Client: Which surface does this antibody Fv cover?

Consultant: A helical patch and nearby loops and strands on a plasmid stabilization protein from Bacteroidota. Every structure and outcome here is computed, not measured.

Client: The target is: MEKIIIYLPEVRIYFNDLMDVLFKQEYFGFMDSAEEYVLKIKSFIEENIATFPAKNTPVELQQYGEKYLTYKANEHTSWYIFFSQIEQNYFIKFITNNHTSLAAKLNIDY

The starting design is: VH: QVQLVQSGGGLVQPGGSLRVSCAASGFDLEYSWMDWVRQAPGKGFEWVGRSRNKYNNFTTEYAASVRGRFTISRHTSEDLLYLELNTVKTEDTAVYFCARVRVFPLLPVFLALGMDIWGQGTMVTVSS VL: DIQMTQSPSSVSASVGDRVIITCRASQGISYLLAWYQQKPGRAPRLLIYDASTLQSGVPSRFSGRGSGTEFTLTINSLQPEDFATYYCQQLYSTPFTFGGGTKVEIK

The predicted pose of the binder on its target:
Amino acid sequence: MEKIIIYLPEVRIYFNDLMDVLFKQEYFGFMDSAEEYVLKIKSFIEENIATFPAKNTPVELQQYGEKYLTYKANEHTSWYIFFSQIEQNYFIKFITNNHTSLAAKLNIDY
Amino acid sequence: QVQLVQSGGGLVQPGGSLRVSCAASGFDLEYSWMDWVRQAPGKGFEWVGRSRNKYNNFTTEYAASVRGRFTISRHTSEDLLYLELNTVKTEDTAVYFCARVRVFPLLPVFLALGMDIWGQGTMVTVSS
Amino acid sequence: DIQMTQSPSSVSASVGDRVIITCRASQGISYLLAWYQQKPGRAPRLLIYDASTLQSGVPSRFSGRGSGTEFTLTINSLQPEDFATYYCQQLYSTPFTFGGGTKVEIK
């Protein structure tokens, strides 16, 4: 069965904001580079969400979905993608990274 | 080409005031974090302060040694950054550098990585 | 304040030598450390950020390592243009303190 991935509005806004800020921070002004960074996150989600064992979301963060994926973008940066699943439908509800105070709560799970 | 060109500075008496200017070209100052750093003659560096970008509402932060005496401000439409030194002391004698901070946006946070573009430096001498 | 201690304070070396400079933080700073090169009468030049990421335009003979409290800058095969003073800086918390510097001199 084909999976369906649905990015909730807050996540779509987040990705657009991230692209805009990445573009403004890259001095040479290449929007394609900013888009490529965000595309890599989306590609990871699309390639792995149905097949890779996701972790259970800690109770403090359950409002963002029951499970999350970890995407290691580089040696120092990990993205955490929170989602809910109904059959083959994956609802991407929230995204954060290891540099936020919110991400510190991911170690509470045990 | 990306550069920072400084002006101002010079001799000032203790308790006096002066302004150091930093003109940006080749990039948008509005979207850049900018730091001031000083180097006393024959010494290492001391971080002076930071002006953050538009996404951070241009908030500023200062080292304790200058807080309340120094002010960082911008004329963003002209790509100018200023450091106003007030109530100066002899220990403020140094070469003052403006620098662009390389950042990575990991919204809502910004990760400061290092100072990738530096002005040429401006000498400030505080002497009677 | 986080103190950054550099060692050695100076080193005499010949062209082709491997030079290692150490920077120690008084508390953990993760990987949030930058290395700079400064020649007399000039502004510093960024060499390395994130402890190990080479700044654009910096030769590959420069490398950085470390995390937490101990960091190293390595110059493999020293070149004539590498004689300068090197500084580390922590970018973990204010004030963003620098090391005392390491002067690399020709032997």
């Amino acid at each position: 069965m084909e999976k369906i991935i649905i990015y909730l509005p807050e996540v779509r806004i987040y990705f657009n904001d991230l692209m805009d800020v990445l573009f403004k921070q890259e001095y040479f002004g290449f929007m394609d580079s900013a888009e490529e960074y965000v595309l890599k996150i989306k590609s990871f989600i699309e390639e792995n969400i149905a097949t890779f064992p996701a972790k259970n979301t800690p109770v403090e963060l359950q409002q963002y979905g029951e499970k999350y994926l970890t995407y290691k973008a580089n040696e120092h940066t990990s993205w955490y993608i929170f989602f809910s699943q109904i059959e083959q439908n994956y609802f991407i509800k929230f995204i954060t990274n290891n540099h936020t105070s919110l991400a510190a709560k991911l170690n509470i799970d045990y | 080409q990306v550069q920072l060109v400084q002006s101002g500075g010079g001799l000032v008496q203790p308790g006096g005031s002066l302004r150091v200017s930093c003109a940006a070209s080749g990039f948008d100052l509005e979207y850049s974090w900018m730091d001031w750093v000083r180097q006393a003659p024959g010494k290492g560096f001391e971080w002076v302060g930071r002006s953050r970008n538009k996404y951070n509402n241009f908030t500023t932060e200062y080292a304790a040694s200058v807080r309340g005496r120094f002010t960082i401000s911008r004329h963003t439409s002209e790509d100018l950054l200023y450091l106003e030194l007030n109530t100066v002391k002899t220990e403020d004698t140094a070469v003052y550098f403006c620098a662009r901070v390389r950042v990575f946006p990991l919204l809502p946070v910004f990760l400061a990585l290092g100072m990738d573009i530096w002005g040429q430096g401006t000498m400030v001498t505080v002497s009677s | 304040d986080i103190q950054m201690t550099q060692s050695p304070s100076s080193v005499s070396a010949s062209v082709g030598d491997r030079v290692i400079i150490t920077c120690r933080a008084s508390q953990g700073i993760s990987y949030l450390l930058a290395w700079y090169q400064q020649k007399p009468g000039r502004a510093p030049r960024l060499l390395i950020y994130d402890a190990s990421t080479l700044q654009s335009g910096v030769p590959s003979r420069f490398s950085g390592r470390g995390s937490g409290t101990e960091f190293t800058l390595t110059i493999n095969s020293l070149q004539p243009e590498d004689f300068a003073t090197y500084y580390c800086q922590q970018l973990y918390s204010t004030p963003f303190t620098f090391g005392g510097g390491t002067k690399v001199e020709i032997k």

Consultant: Numbering is sequential along each chain. Binder residues carry VH or VL, and unprefixed residues are the target's.

Client: In CDR-H3, VH L106 lies against T77, W79 and H99, its backbone bonding to N97. VL Y31 touches H76. Is the VH L106I, VL Y31V mutant a weaker or stronger partner?

Consultant: Weaker, the prediction suggests. It has no reliable placement, so I can't explain the loss through contacts or blame either swap.

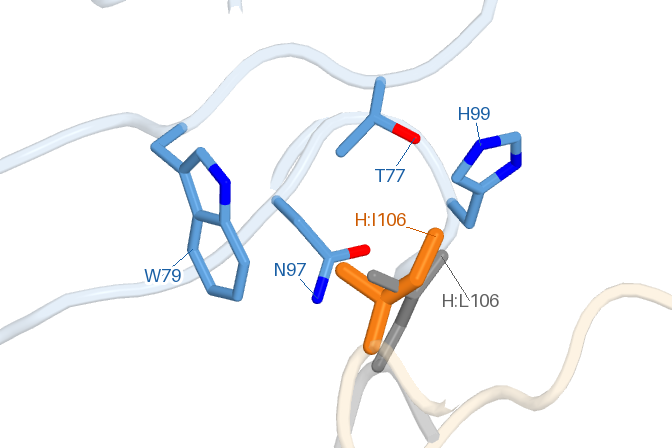
VH L106I near T77, W79, N97 and H99, with the old side chain gray, the new orange and target residues blue. Throughout, dashed lines are the polar contacts of just the one model drawn; some don't hold up in repeat predictions, and the text doesn't count them.

Client: VH Y31 touches K24 and backbone-bonds to Q25, while VH Y55 hydrogen-bonds to D20 and meets V21. Is VH Y31F with VH Y55S neutral?

Consultant: No, it's predicted to be very detrimental, with no dependable pose. Losing the ring at VH 55 may contribute.

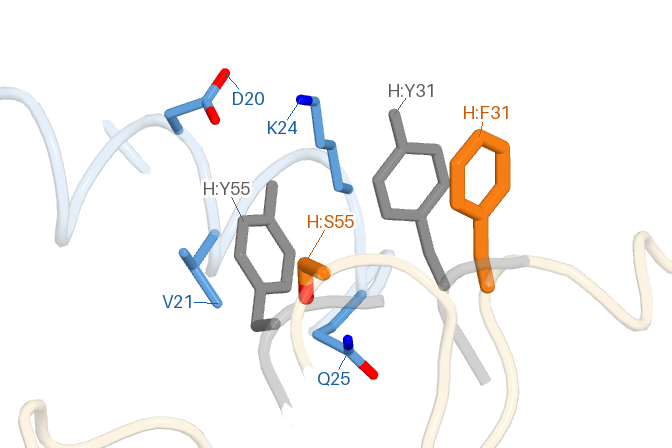
VH Y31F and VH Y55S near D20, V21, K24 and Q25.

Client: VH N53 grazes Q25, which VH Y31 also contacts. Do VH Y31V and VH N53Q undermine the current lead?

Consultant: No, predicted binding keeps pace, though the starting design stays. Valine retains the K24 and Q25 contacts, suggesting they need no ring, and glutamine only brushes V21 and Q25. The VH Y55 bond to D20 and VL D50 contact with H76 disappear.

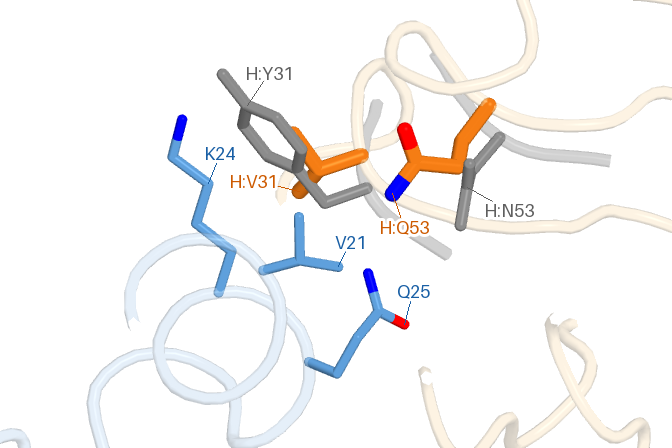
VH Y31V and VH N53Q near V21, K24 and Q25.

Client: How does VH F58Y with VH L106Y compare? VH F58 has no steady contact, and the leucine sits against T77, W79 and H99.

Consultant: It outperforms the start in modelled affinity and becomes the current lead. VH Y106 keeps leucine's contacts, adding a hydrogen bond to T77 and packing against N97, though VH V103 and VH P105 ease off Q25. A ring with a hydroxyl plausibly suits this partly polar site. VH Y58 makes no lasting contact, but the swaps aren't tested separately.

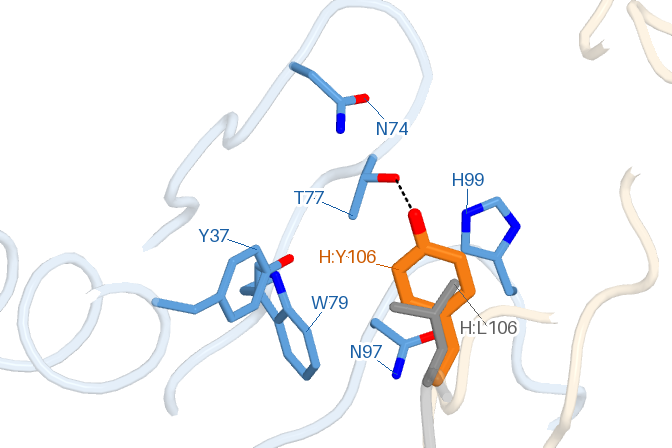
VH L106Y near T77, W79, N97 and H99.

Client: VH R102 rests on Y27. VH L107 contacts Y14, D17 and L18. Do VH R102L and VH L107Y make the binder stick better?

Consultant: No, predicted binding is far worse. VH L102 still meets Y27, while VH Y107 trades L18 for V21. Perhaps tyrosine is too bulky to sit where leucine does on the helix.

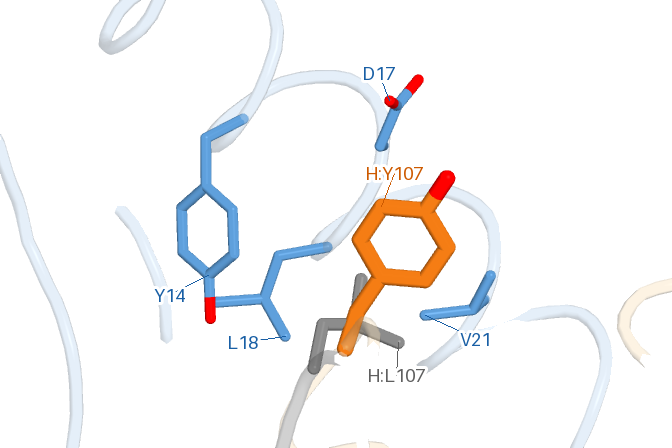
VH L107Y near Y14, D17, L18 and V21.

Client: VH Y55 touches V21, VH Y106 bonds to T77, and VL Y31 bonds to H76's backbone. Is a mutant with VH Y55L, VH Y106S and VL Y31L weaker or stronger?

Consultant: Much weaker, by prediction, and its placement is uncertain. Removing three rings probably sacrifices too much contact surface.

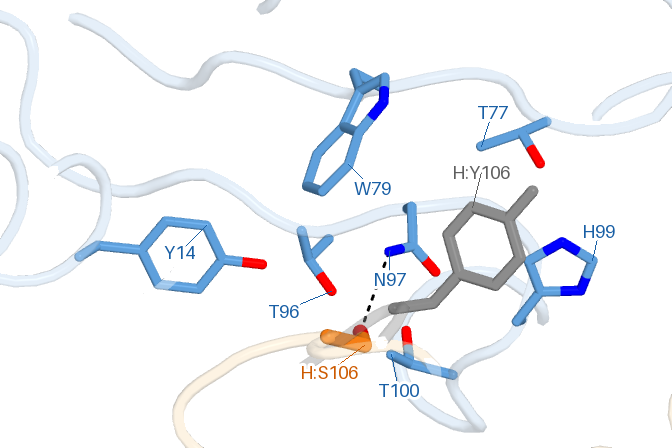
VH Y106S near T77, W79, N97 and H99.

Client: VH F104 nestles against L22, Y27 and Y37, and VH L111 against H99. Is VH F104V with VH L111R neutral?

Consultant: No, it's computed to be strongly detrimental. No trustworthy pose emerges, but valine may be too short to span that hydrophobic cluster.

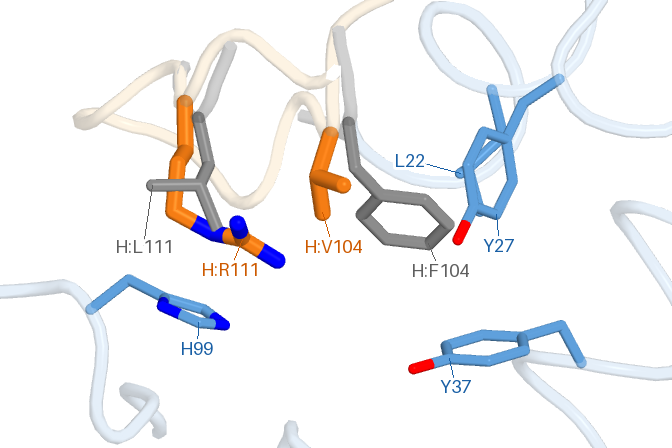
VH F104V and VH L111R near L22, Y27, Y37 and H99.

Client: Do VH F104W and VH Y106I, replacing the rings at that cluster and at T77, undermine the current lead?

Consultant: Yes, severely, in the prediction. The pose is unresolved, so crowding by tryptophan and loss of tyrosine's hydrogen bond are only possibilities.

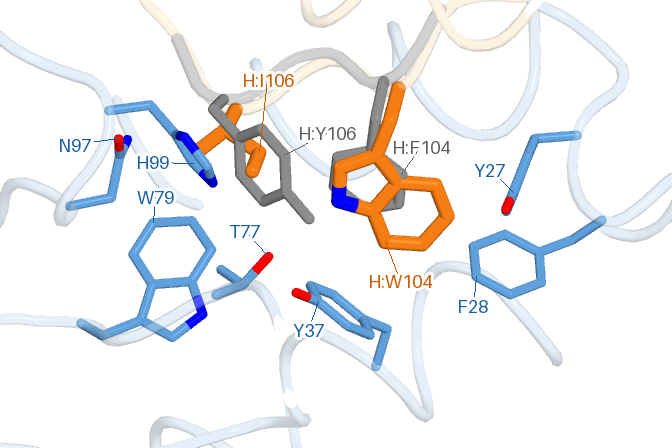
VH F104W and VH Y106I near Y27, Y37, T77, W79 and H99.

Client: VH F110 touches V21. How does VH F110G compare when joined by VH Y106L and VL Y31P, replacing the tyrosines at T77 and H76?

Consultant: Its expected affinity falls far short, with no credible pose. The starting design accommodates leucine at VH 106, so I suspect glycine and proline add harm by removing rings and altering loop shape.

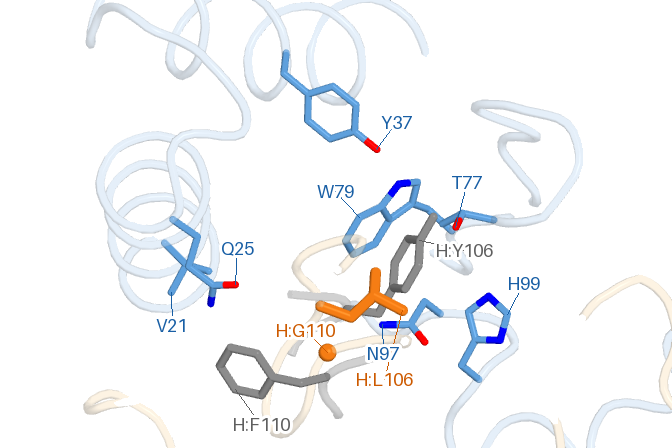
VH Y106L and VH F110G near V21, Q25, T77, W79 and H99.

Client: VH P105 covers V21 and L22, while VH L107 lies on Y14, D17 and L18. Do VH P105V and VH L107I improve binding?

Consultant: No, modelled binding is much worse, and no placement is convincing. The loop may need proline's constraint, leucine's shape, or both.

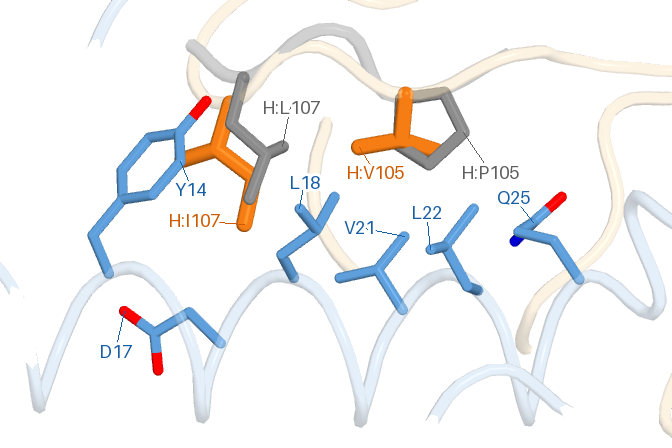
VH P105V and VH L107I near Y14, D17, L18, V21 and L22.

Client: Take VH Y55L, VH L107F and VH L111I, where the old residues meet V21, the Y14 patch and H99 respectively. Weaker or stronger?

Consultant: Far weaker, the prediction says. All three keep their partners, and VH F107 adds V21, so the contacts don't explain it.

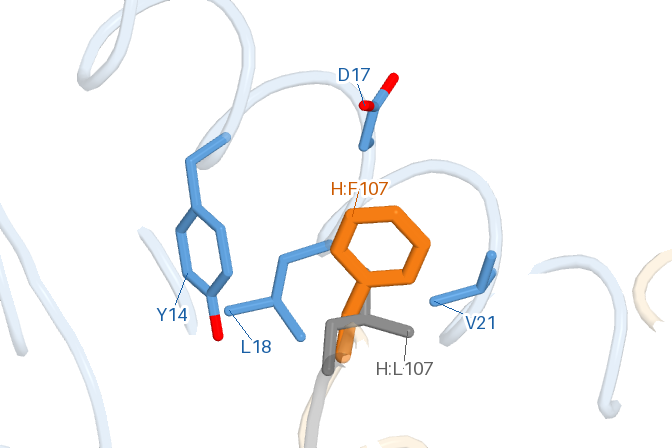
VH L107F near Y14, D17, L18 and V21.

Client: VH V103 skims Q25 and Y27, VH F104 meets L22, Y27 and Y37, and VH L111 touches H99. Are VH V103T, VH F104Y and VH L111R together neutral?

Consultant: No, they're predicted to do substantial harm. Threonine bonds to Q25 and arginine keeps H99, but VH Y104 loses L22 and Y37. Its hydroxyl may be unwelcome in that hydrophobic cluster.

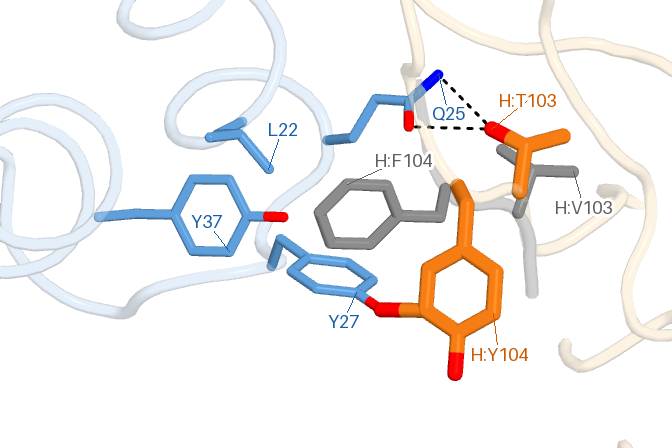
VH V103T and VH F104Y near L22, Q25, Y27 and Y37.

Client: VH F110 leans on V21, and VL D50 on H76. Do VH F110Y and VL D50Q undermine the current lead?

Consultant: No, they build on its predicted binding, and both carry forward. VH Y110 shifts to Q25, and VL Q50 adds a backbone bond to H76. VL S52 gains bonds to E75 and H76, and VH N53 to Q25, although VH Y106 loses W79. The richer polar network may explain the gain.

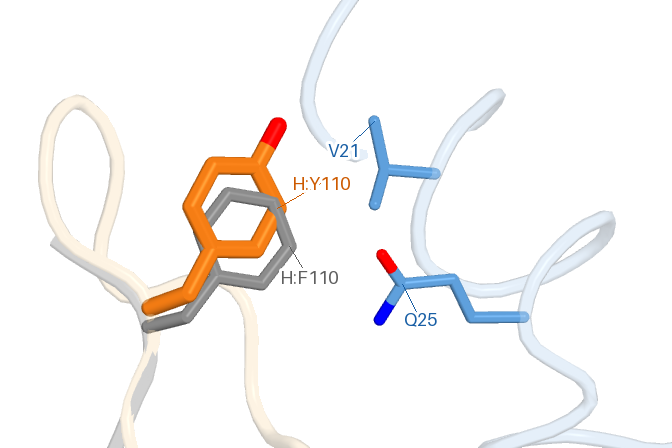
VH F110Y near V21 and Q25.

Client: VH F104 now reaches W79 too, while VH Y106 touches T77, N97 and H99. How does VH F104W with VH Y106T compare?

Consultant: It falls far below the current lead in computed affinity and lacks a reliable pose. Threonine has a hydroxyl but probably not the reach, and tryptophan may be oversized.

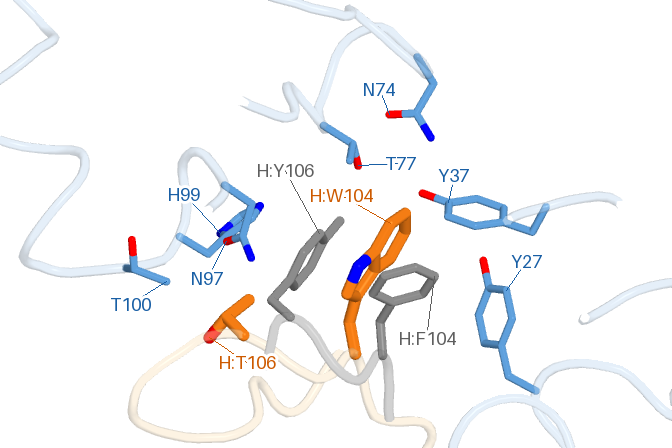
VH F104W and VH Y106T laid onto the earlier design's pose, near Y27, Y37, T77, N97 and H99.

Client: At those same sites, do VH F104H and VH Y106F make it stick better?

Consultant: No, expected binding drops sharply. Histidine keeps only Y27, and phenylalanine packs against T77, W79, N97 and H99 without the T77 hydrogen bond. Polarity seems better placed at VH 106 than VH 104.

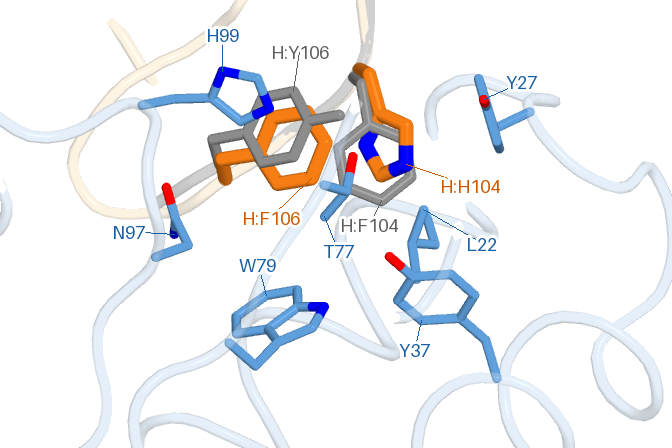
VH F104H and VH Y106F near L22, Y27, Y37, T77, W79, N97 and H99.

Client: VH N53 bonds to Q25, VH Y110 rests against it, and VH M115 has no steady contact. Is the VH N53S, VH Y110F, VH M115L mutant weaker or stronger?

Consultant: Stronger, by prediction, so it becomes the current lead. The restored phenylalanine keeps Q25, suggesting the hydroxyl is dispensable. Neither serine nor leucine steadily touches the target, but VH F27 gains E26, and VH V103 packs and backbone-bonds with Q25. The loops may settle differently, though no single swap earns the credit.

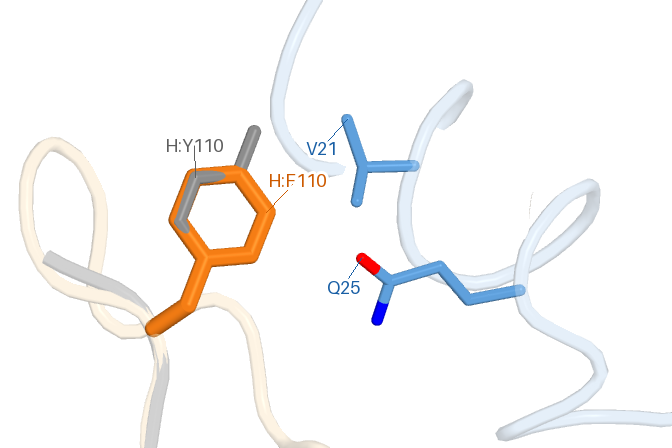
VH Y110F near V21 and Q25.

Client: VH F27 touches E26, and VL Y31 bonds to H99 and H76's backbone. Is VH F27L with VL Y31H neutral?

Consultant: No, it's modelled as detrimental. Leucine loses E26, and histidine touches H76 without either bond. VH Y106 and VH L107 also lose their backbone bonds to N97. The smaller side chains may lack the reach.

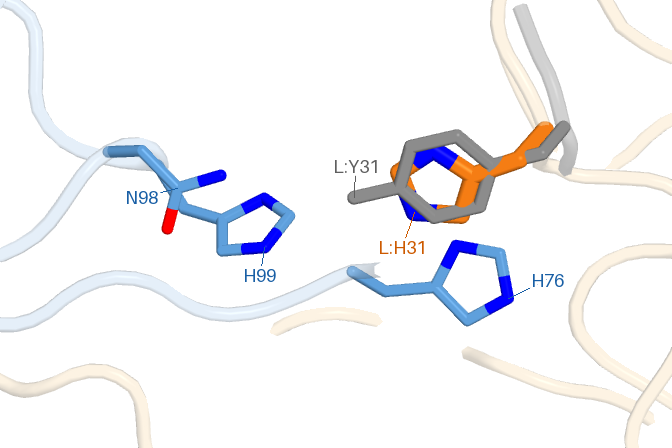
VL Y31H near H76, N98 and H99.

Client: Which design is best overall?

Consultant: The one carrying VH N53S, VH F58Y, VH L106Y, VH M115L and VL D50Q. It is predicted to bind far better than the start, with a confidently modelled interface.

Its sequence is: VH: QVQLVQSGGGLVQPGGSLRVSCAASGFDLEYSWMDWVRQAPGKGFEWVGRSRSKYNNYTTEYAASVRGRFTISRHTSEDLLYLELNTVKTEDTAVYFCARVRVFPYLPVFLALGLDIWGQGTMVTVSS VL: DIQMTQSPSSVSASVGDRVIITCRASQGISYLLAWYQQKPGRAPRLLIYQASTLQSGVPSRFSGRGSGTEFTLTINSLQPEDFATYYCQQLYSTPFTFGGGTKVEIK

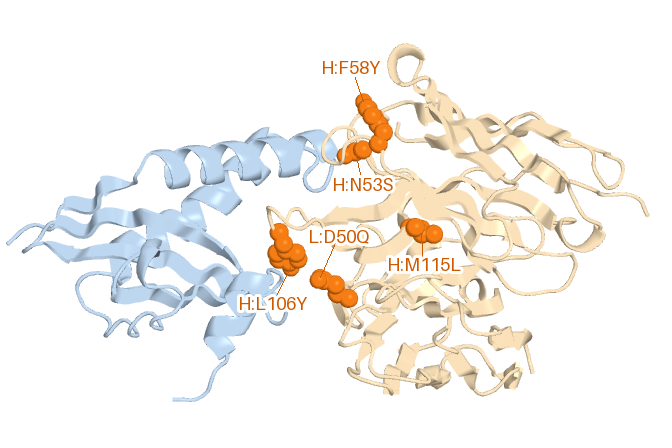
The final complex, with the target pale blue, the binder pale orange and side chains that differ from the start as orange spheres.

Client: What does this target want from a binder?

Consultant: The predictions favor an interface carried by CDR-H3. That means phenylalanine at VH 104 against L22, Y27, Y37 and W79, with proline at VH 105 and leucine at VH 107 along the helix. At VH 106 they favor tyrosine, which packs while bonding to T77 and H99. Around E75 and H76, they favor hydrogen-bonding partners: VL Y31, VL Q50 and VL S52.

Because the swaps come in groups, individual preferences remain inferences. Still, the predictions argue against resizing VH F104 or making it polar, putting rings or isoleucine at VH 107, and giving up the tyrosines at VH 106 and VL 31.